# Fitting an antibody to a bacterial nucleotidyltransferase domain protein

This site on a bacterial nucleotidyltransferase domain-containing protein poses a mixed chemical problem. Glutamates and arginines lie among nonpolar side chains and exposed backbone, so an antibody must cover greasy surface while giving partners to the polar groups it shields from water.

Target sequence: MTMSMSMAVATDIEDKVRRFLRLASGKIRIVQAYLFGSSAKGTRHEWSDIDIAIVSPDFSGDPFEDSKLFFPFILQVDRAIEVHPFRPEAFTEANPFVKEILASGVPVEVVSLE

Starting antibody Fv: VH: QVHLVQSGAEVKEPGSSVTVSCKASGGTSRFQMRSWVRQAPGQGLEWMGGIVPLLEIATSAQRFQGRVTFTADESTTTVYMDLSSLRSDDTAVYYCARSELPRPPGGGPYSYYALASWGQGTLVTVSS VL: EIVMTQSPATLSLSSGERATLSCRASRSIDRGLAWYQQKPGQAPRLLIYDASNRATGFSARFAGSGSGTEFTLTISSLQSEDSAIYYCQQTYNTSSRTFGQGTKVEIK

Computed backbone of the complex, before any changes:
Amino acid sequence: MTMSMSMAVATDIEDKVRRFLRLASGKIRIVQAYLFGSSAKGTRHEWSDIDIAIVSPDFSGDPFEDSKLFFPFILQVDRAIEVHPFRPEAFTEANPFVKEILASGVPVEVVSLE
Amino acid sequence: QVHLVQSGAEVKEPGSSVTVSCKASGGTSRFQMRSWVRQAPGQGLEWMGGIVPLLEIATSAQRFQGRVTFTADESTTTVYMDLSSLRSDDTAVYYCARSELPRPPGGGPYSYYALASWGQGTLVTVSS
Amino acid sequence: EIVMTQSPATLSLSSGERATLSCRASRSIDRGLAWYQQKPGQAPRLLIYDASNRATGFSARFAGSGSGTEFTLTISSLQSEDSAIYYCQQTYNTSSRTFGQGTKVEIK
């Protein structure tokens, strides 16, 4: 028997994810977002990261520069948020990290404009 | 597997409003947009819009803006479509639908936006 | 808004023939296209996603292809149960997921 991944996500994590993604979606076009790591599995405690993968065609492809876009939003919502940016062509199972995100992450649909 | 159950058929007078509910069971129902699609008798499918219950972010097709409102209940498992100022050409079957998750194997980042799960439909008849 | 245009409006063929349905987008949508089959009195069924991936429960006779602005659904050996209306939908712009007007496939 398998529980839904969304049923393992705590209510406070859901609120932080909502607030962060609302801010982020005003900055770039998000094709897909995933909550993963301990927050997706329900094993979080107060020092755990909130790992969020963001897929966008608007990213430059430099993960360091791309993740800096979100520092103001991270500070506004929760300093434990850790953003993992991907261009769409890099978000494939050929990358073991992406494979893990797809296997255990909780997808969150975001409304996107062109 | 996600199951979408809609409220029953409605008969309405012109100028009134209708609310159609859509309850989801199973899956990550509050994380995906619950979309609404209508179909007038003998006509094609028309995308109306939807709401991502977790984010409380809604969108609507331009032709319905100002007339349609999407909301979700506290549990975010039931969403509502409210259509106001009804006209006879609003007579249609109203479907709710959403994607299936997790993302299908081999698909790209757009692949799971396709509407894999559909409610049974709700006939709304607007008397002339 | 991305306009989806299907052709032909009606495709009338004999059993065993190859059916070819076209869908055109008013601008590039990459591979963000789905196809649906709808029979009378039923909700639509997802048939193809991501332009070419066949949904569970459909025969390999159904094949989707295309990217950008031009897309095709092919039914390689038309059978009586394939008689339905087929809709394409763009899923590229997730805030406005417009449908084509449909192609009715019927068996002579």
């Amino acid at each position: 028997m398998t529980m839904s991944m969304s049923m393992a996500v705590a209510t406070d994590i859901e609120d932080k994810v909502r607030r962060f993604l609302r801010l982020a979606s005003g900055k770039i076009r998000i094709v897909q977002a995933y909550l993963f790591g301990s927050s997706a599995k329900g094993t979080r405690h107060e020092w755990s990261d909130i790992d969020i993968a963001i897929v966008s065609p608007d990213f430059s492809g430099d993960p360091f520069e791309d993740s800096k876009l979100f520092f103001p939003f991270i500070l506004q919502v929760d300093r434990a948020i850790e953003v993992h940016p991907f261009r769409p062509e890099a978000f494939t199972e050929a990358n073991p990290f992406v494979k893990e995100i797809l296997a255990s992450g909780v997808p969150v649909e975001v409304v996107s404009l062109e | 597997q996600v199951h979408l159950v809609q409220s029953g058929a409605e008969v309405k007078e012109p100028g009134s409003s209708v609310t159609v509910s859509c309850k989801a069971s199973g899956g990550t129902s509050r994380f995906q947009m619950r979309s609404w699609v209508r179909q007038a008798p003998g006509q094609g499918l028309e995308w109306m819009g939807g709401i991502v219950p977790l984010l409380e972010i809604a969108t609507s097709a331009q032709r319905f803006q100002g007339r349609v409102t999407f909301t979700a209940d506290e549990s975010t498992t039931t969403v509502y479509m409210d259509l106001s100022s009804l006209r006879s050409d609003d007579t249609a079957v109203y479907y709710c639908a959403r994607s299936e998750l997790p993302r299908p194997p081999g698909g790209g980042p757009y692949s799971y936006y396709a509407l894999a799960s559909w409610g049974q439909g709700t006939l709304v008849t607007v008397s002339s | 808004e991305i306009v989806m245009t299907q052709s032909p409006a009606t495709l009338s063929l004999s059993s065993g023939e190859r059916a070819t349905l076209s869908c055109r987008a008013s601008r590039s949508i990459d591979r963000g296209l789905a196809w649906y089959q709808q029979k009378p009195g039923q909700a639509p069924r997802l048939l193809i996603y991501d332009a070419s991936n066949r949904a569970t429960g459909f025969s390999a006779r159904f094949a989707g292809s295309g990217s950008g602005t031009e897309f095709t659904l092919t039914i390689s050996s038309l059978q009586s149960e394939d008689s339905a209306i087929y809709y394409c939908q763009q899923t590229y712009n997730t805030s406005s997921r417009t449908f084509g007007q449909g192609t009715k496939v019927e068996i002579k």

All structures here are predicted, and all binding effects are computed from them rather than measured. Binder residues carry the prefix VH or VL, unprefixed residues belong to the target, and numbering is sequential along each chain. Each design is built on the current lead, initially the starting antibody.

## 1. VH Q32R + VH L55Y + VL Y92W

VH Q32 hydrogen-bonds to the P107 backbone, and VL Y92 grazes R29. VH L55 rests against R18, L21 and V110, its backbone bonding to R22. What happens to binding with these substitutions?

Prediction: Binding probably deteriorates sharply, and no reliable pose emerges. The larger side chains may crowd the site, though none can be blamed individually.

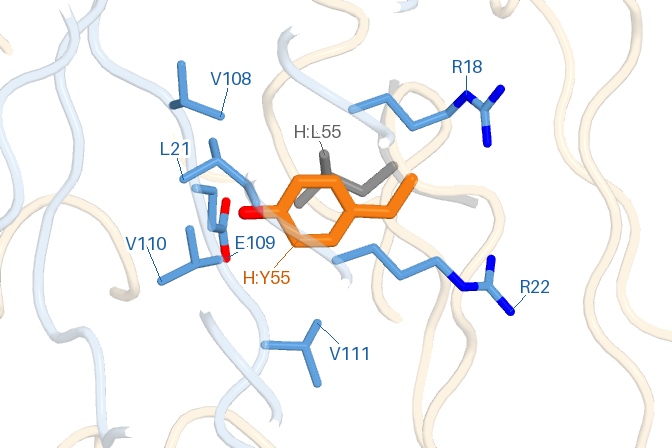
VH L55Y near R18, L21 and R22, with the old side chain gray, the new one orange and target residues blue. In every panel, a dashed line is a polar contact in that particular model; only those that persist from model to model count as bonds in the text.

## 2. VH R30S

VH R30, in CDR-H1, lies against E14 and forms a salt bridge with it. Gain, loss or no change from serine?

Prediction: A large loss, leaving the binder's placement uncertain. Serine is short and neutral, so this lone substitution suggests that pairing with E14 helps anchor the antibody.

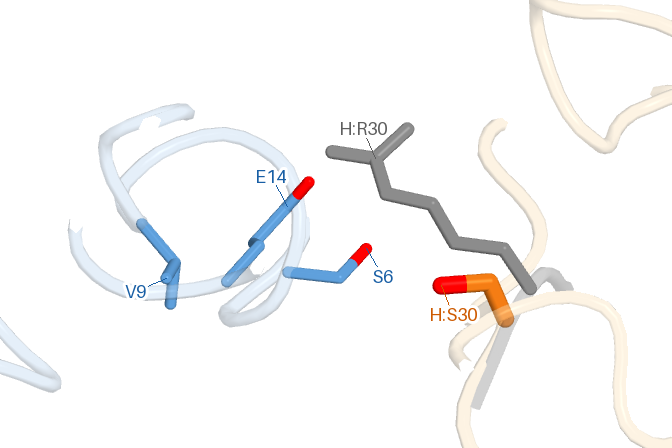
VH R30S overlaid on the earlier pose, with S6, V9 and E14.

## 3. VH R30S + VH M33G + VH P109G + VH Y113F

VH R30 pairs with E14, while VH M33 touches E109 and V111 and bonds to E109 through its backbone. VH P109 meets V31, and VH Y113 touches V31 and E109 and bonds to the V31 backbone. Does this variant bind more tightly than the current lead?

Prediction: No; expected binding is weaker, with no dependable pose. Losing the salt bridge may contribute, but the contacts do not explain why the setback is milder than with VH R30S alone.

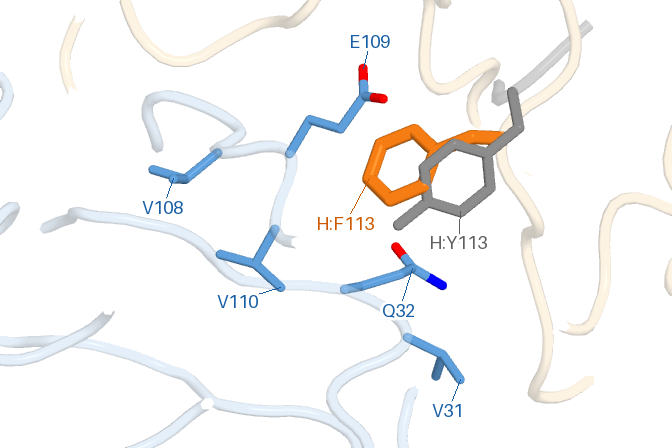
VH Y113F beside V31, Q32 and E109.

## 4. VH M33H + VH I57Y + VH Y112Q + VH Y113I

VH M33 contacts E109 and V111, VH I57 contacts R22 and V111, VH Y112 leans on Q32, and VH Y113 meets V31 and E109. Does replacing them loosen the hold?

Prediction: Yes, the modelled hold is greatly reduced, and the docking is unclear. Reshaping so much around E109 and V111 may spoil the fit. The starting antibody remains the current lead.

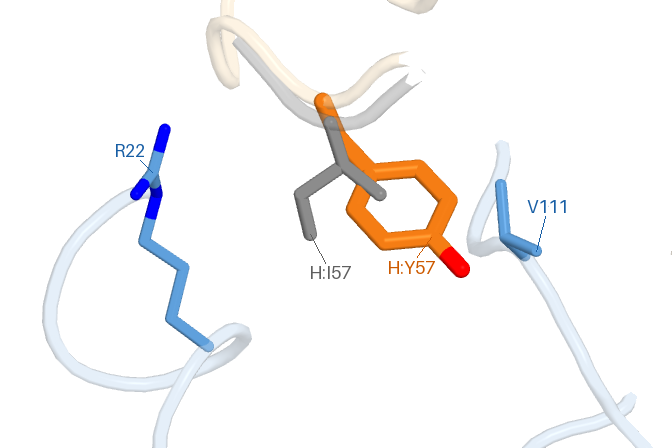
VH I57Y overlaid on the earlier pose, with R22 and V111.

## 5. VH V52I + VH Y110I + VH S111T + VL T94I

VH V52, in CDR-H2, touches E109. In CDR-H3, VH Y110 only brushes V31 and VH S111 has no consistent partner. VL T94 bonds to the S112 backbone. How does binding respond?

Prediction: Binding probably improves, and this becomes the current lead. VH I52 spans E109, V110 and V111, VH I110 meets V31, Q32 and P88, and VL I94 covers V111. The VH T111 backbone bonds to Q32, which VH L101 now touches too.

Branched nonpolar side chains plausibly suit this valine-rich surface, though no single substitution can take the credit. The gain comes even though VH R103 leaves L102, VH Y112 leaves Q32 and VH Y113 loses its bond to V31.

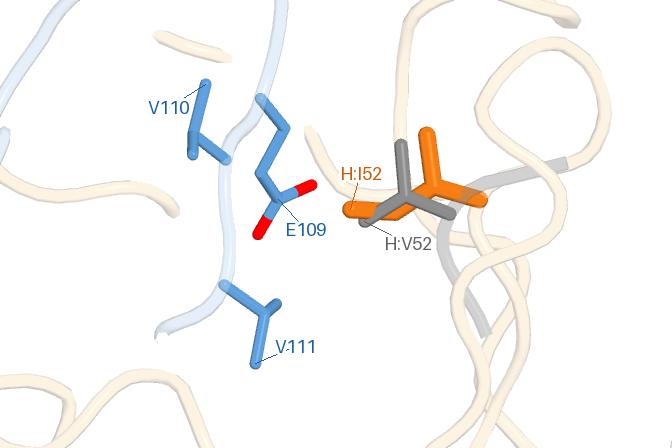
VH V52I beside E109, V110 and V111.

## 6. VH I57A + VH G108L + VL I94L

VH I57 now rests on L113, VH G108 skims F91 and T92, and VL I94 covers V111. Gain, loss or no change?

Prediction: A large loss, without a trustworthy pose. Alanine may leave a gap, or either leucine may fit its loop poorly.

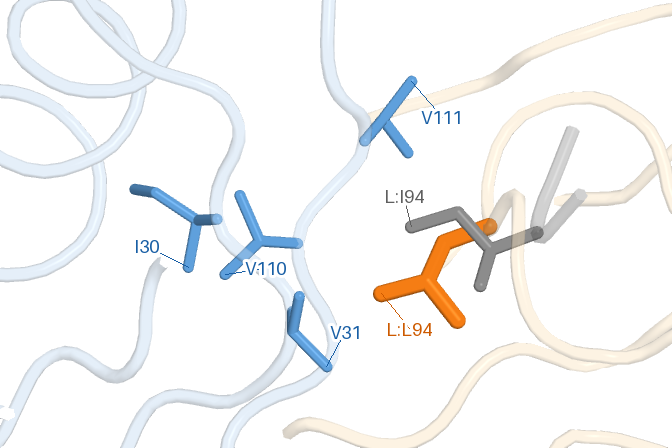
VL I94L near I30, V31, V110 and V111.

## 7. VH I52F + VH L54N + VH S99G

VH I52 lies along E109 to V111, and VH S99 hydrogen-bonds to E109. VH L54 touches E14, its backbone bonding to R18. Does this variant bind more tightly?

Prediction: No; computed binding is far weaker, and the arrangement is unresolved. Phenylalanine may be too bulky at VH 52, asparagine offers less nonpolar surface, and glycine removes a hydroxyl near E109.

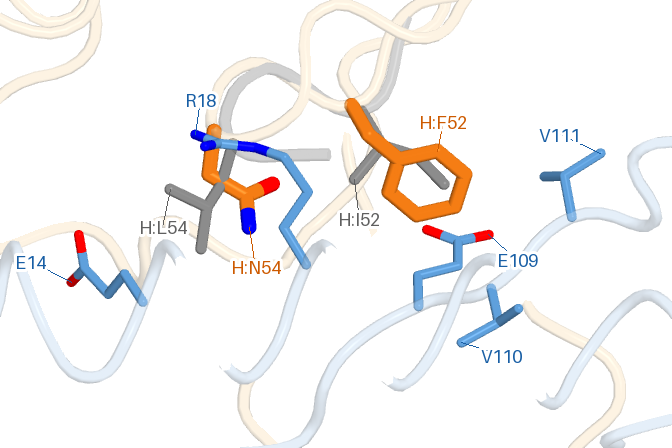
VH I52F + VH L54N overlaid on the earlier pose, with E14, R18 and E109 to V111.

## 8. VH L55W + VH Y112V + VL Y92W

VH L55 touches R18 and bonds to R22 through its backbone. VH Y112 now lacks a steady contact, and VL Y92 scarcely reaches R29. Do these substitutions reduce the hold?

Prediction: Yes, the expected hold is much weaker, with no convincing pose. As in design 1, an aromatic at VH 55 accompanies VL Y92W, so excess bulk at either position could be responsible.

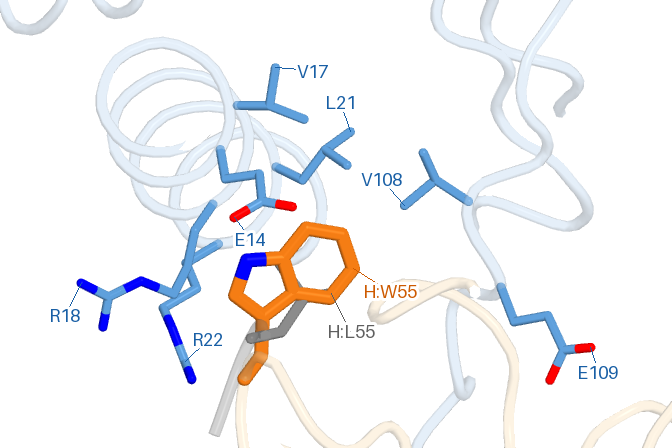
VH L55W near V17, R18, L21 and R22.

## 9. VH L54F

VH L54, in CDR-H2, faces a target helix, touching E14 and bonding through its backbone to R18. What happens to binding with phenylalanine here?

Prediction: Binding probably improves, and the substitution joins the current lead. VH F54 keeps those contacts and also presses against V17 and R18. Nearby, VH E74 gains a salt bridge to R18, although it also approaches the like-charged E14.

The broad ring likely covers the helix better than leucine does. Even charged residues have hydrocarbon stems on which a ring can rest.

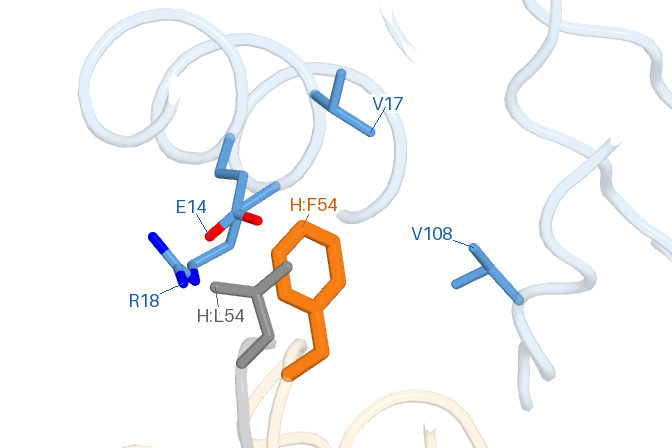
VH L54F beside E14, V17, R18 and V108.

## 10. VH Q32T

VH Q32, in CDR-H1, hydrogen-bonds to the P107 backbone. Gain, loss or no change from threonine?

Prediction: A large loss, with no settled placement. Threonine is also polar but probably too short to make the same bond, suggesting that reach matters here.

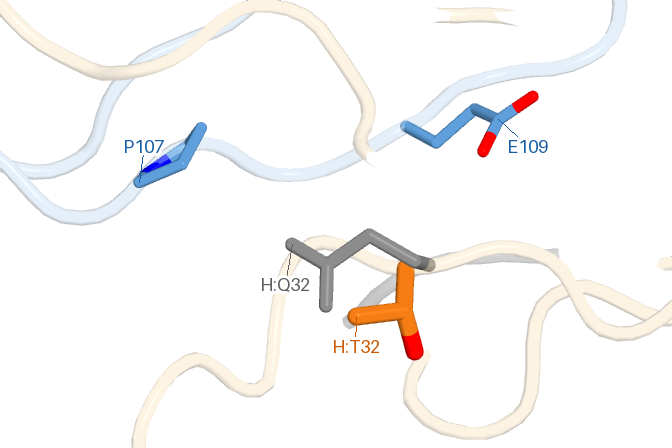
VH Q32T overlaid on the earlier pose, with P107 and E109.

## 11. VH R30S + VH I110Y + VH Y113F

VH R30 pairs with E14, VH I110 nestles among V31, Q32, V55 and P88, and VH Y113 rests on E109. Does this variant bind more tightly than the current lead?

Prediction: No; modelled binding is far weaker, and no pose is reliable. The missing salt bridge could suffice, as in design 2, so the cost of restoring tyrosine at VH 110 is unknown.

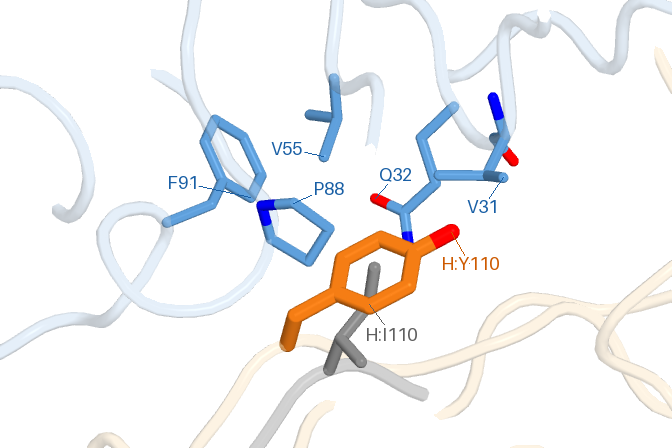
VH I110Y near V31, Q32, V55 and P88.

## 12. VH R30S + VH Q32G + VH Y113F

VH R30 and VH Q32 tie CDR-H1 to E14 and the P107 backbone, while VH Y113 touches E109. Does this combination weaken the hold?

Prediction: Yes, the computed hold falls steeply, and the docking is uncertain. Both CDR-H1 positions are sensitive when changed alone, which likely explains the result. VH Y113F cannot be judged separately.

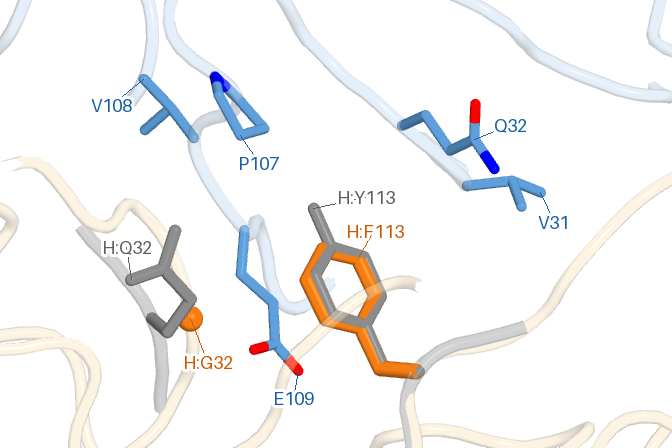
VH Y113F + VH Q32G overlaid on the earlier pose, with V31, P107 and E109.

## 13. VH L55M + VH P109G + VL I94P

VH L55 contacts R18, L21 and V110, its backbone bonding to R22. VH P109 has no lasting contact, and VL I94 covers V111. What becomes of binding?

Prediction: Binding probably improves, and these substitutions enter the current lead. VH M55 keeps the backbone bond and lies against L21, R22 and V108. VH G109 bonds backbone to backbone with P88, while VL P94 still covers V111. Elsewhere, VH E56 gains a salt bridge to R18 and VH P104 meets F91, though VH M33 leaves V111 and VH I110 leaves Q32.

Flexible methionine may follow the helix better, and glycine may free CDR-H3 to approach P88, but their contributions cannot be separated.

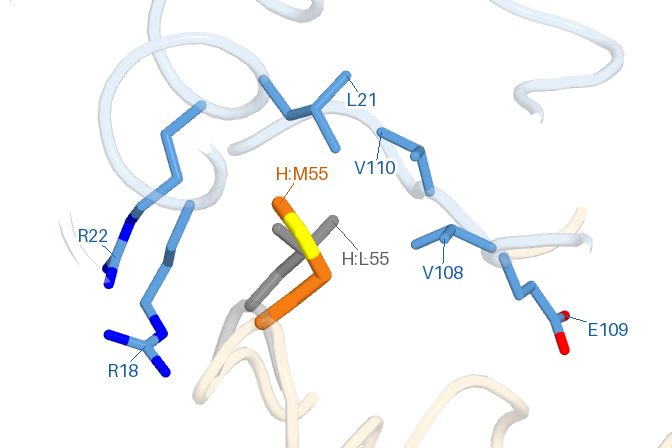
VH L55M near R18, L21, R22 and V108.

## 14. VH E56G + VH T111D + VL Y92M

VH E56 pairs with R18, and VH T111 lightly touches V31 and Q32. VL Y92 now rests against R29 and hydrogen-bonds to it. Gain, loss or no change?

Prediction: A large loss, with no credible pose. Stripping polar partners from both target arginines is a plausible cause, and the added aspartate may also fit poorly.

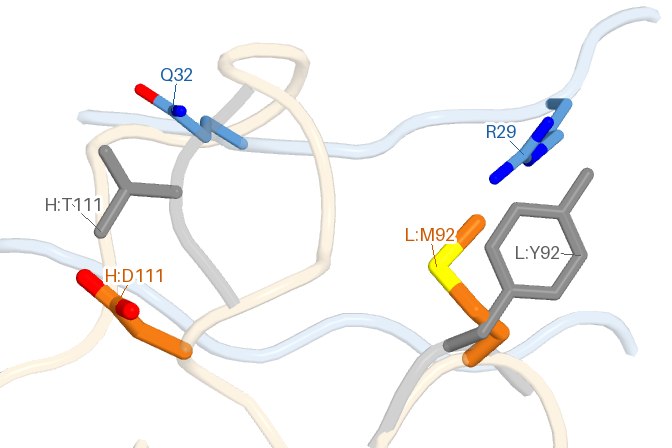
VL Y92M + VH T111D overlaid on the earlier pose, with R29 and Q32.

## 15. VH Q32I + VH F54D + VH M55E + VH G107E

VH Q32 bonds to the P107 backbone, and VH G107 grazes E89 and T92. VH F54 covers E14, V17, R18 and V108, while VH M55 meets L21, R22 and V108. Does this variant bind more tightly?

Prediction: No; expected binding is far weaker. The antibody adopts a different pose in which none of the new residues makes steady contact. Despite the nearby arginines, carboxylates probably suit this nonpolar patch poorly and may be repelled by E14 or E89. Isoleucine also cannot replace glutamine's hydrogen bond.

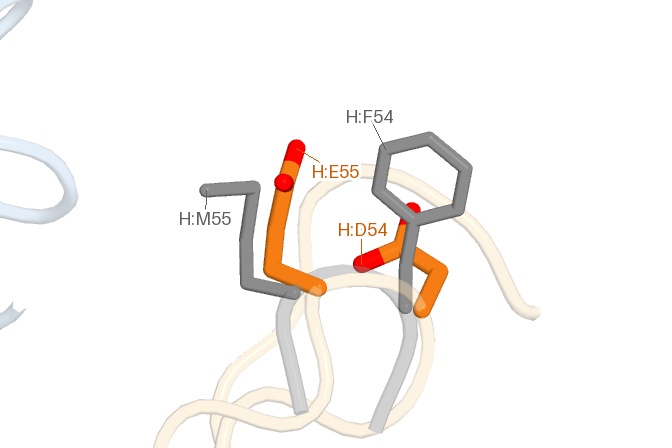
VH F54D + VH M55E, with the old binder overlaid on the new pose and no target residue close enough to draw.

## What this target wants

Design 13 is the best overall, with a confidently modelled interface and far better predicted binding than the start. It carries VH V52I + VH L54F + VH L55M + VH P109G + VH Y110I + VH S111T + VL T94P.

Final sequence: VH: QVHLVQSGAEVKEPGSSVTVSCKASGGTSRFQMRSWVRQAPGQGLEWMGGIIPFMEIATSAQRFQGRVTFTADESTTTVYMDLSSLRSDDTAVYYCARSELPRPPGGGGITYYALASWGQGTLVTVSS VL: EIVMTQSPATLSLSSGERATLSCRASRSIDRGLAWYQQKPGQAPRLLIYDASNRATGFSARFAGSGSGTEFTLTISSLQSEDSAIYYCQQTYNPSSRTFGQGTKVEIK

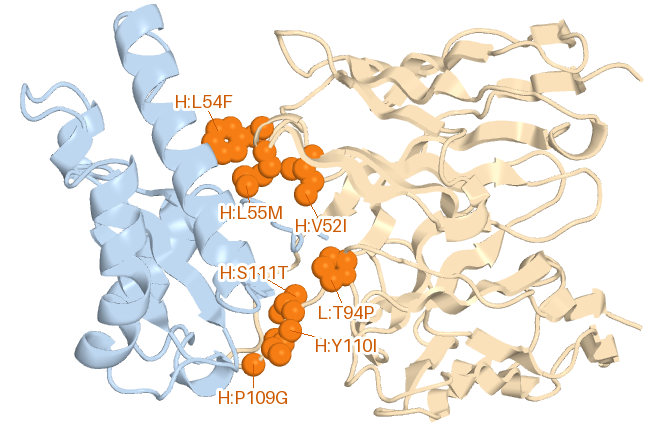
The final complex, with the target pale blue, the binder pale orange and side chains that differ from the start as orange spheres.

The predictions favor keeping polar anchors, most clearly VH R30 against E14 and VH Q32 against the P107 backbone. In the final model, E109 is held by the VH F31 and VH M33 backbones, VH S99, VH Y113 and VL R97, while VH E56 and VL Y92 partner R18 and R29.

Around these anchors, the predictions favor fitted nonpolar side chains, with the most direct support for phenylalanine at VH 54. Isoleucine at VH 52 and VH 110, methionine at VH 55, proline at VL 94 and a flexible glycine at VH 109 are supported only in combination. The models argue against shortening the CDR-H1 anchors and, more tentatively, against aromatics at VH 52 or VH 55, acids at VH 54 or VH 55, and removing the partners of the target's charged residues.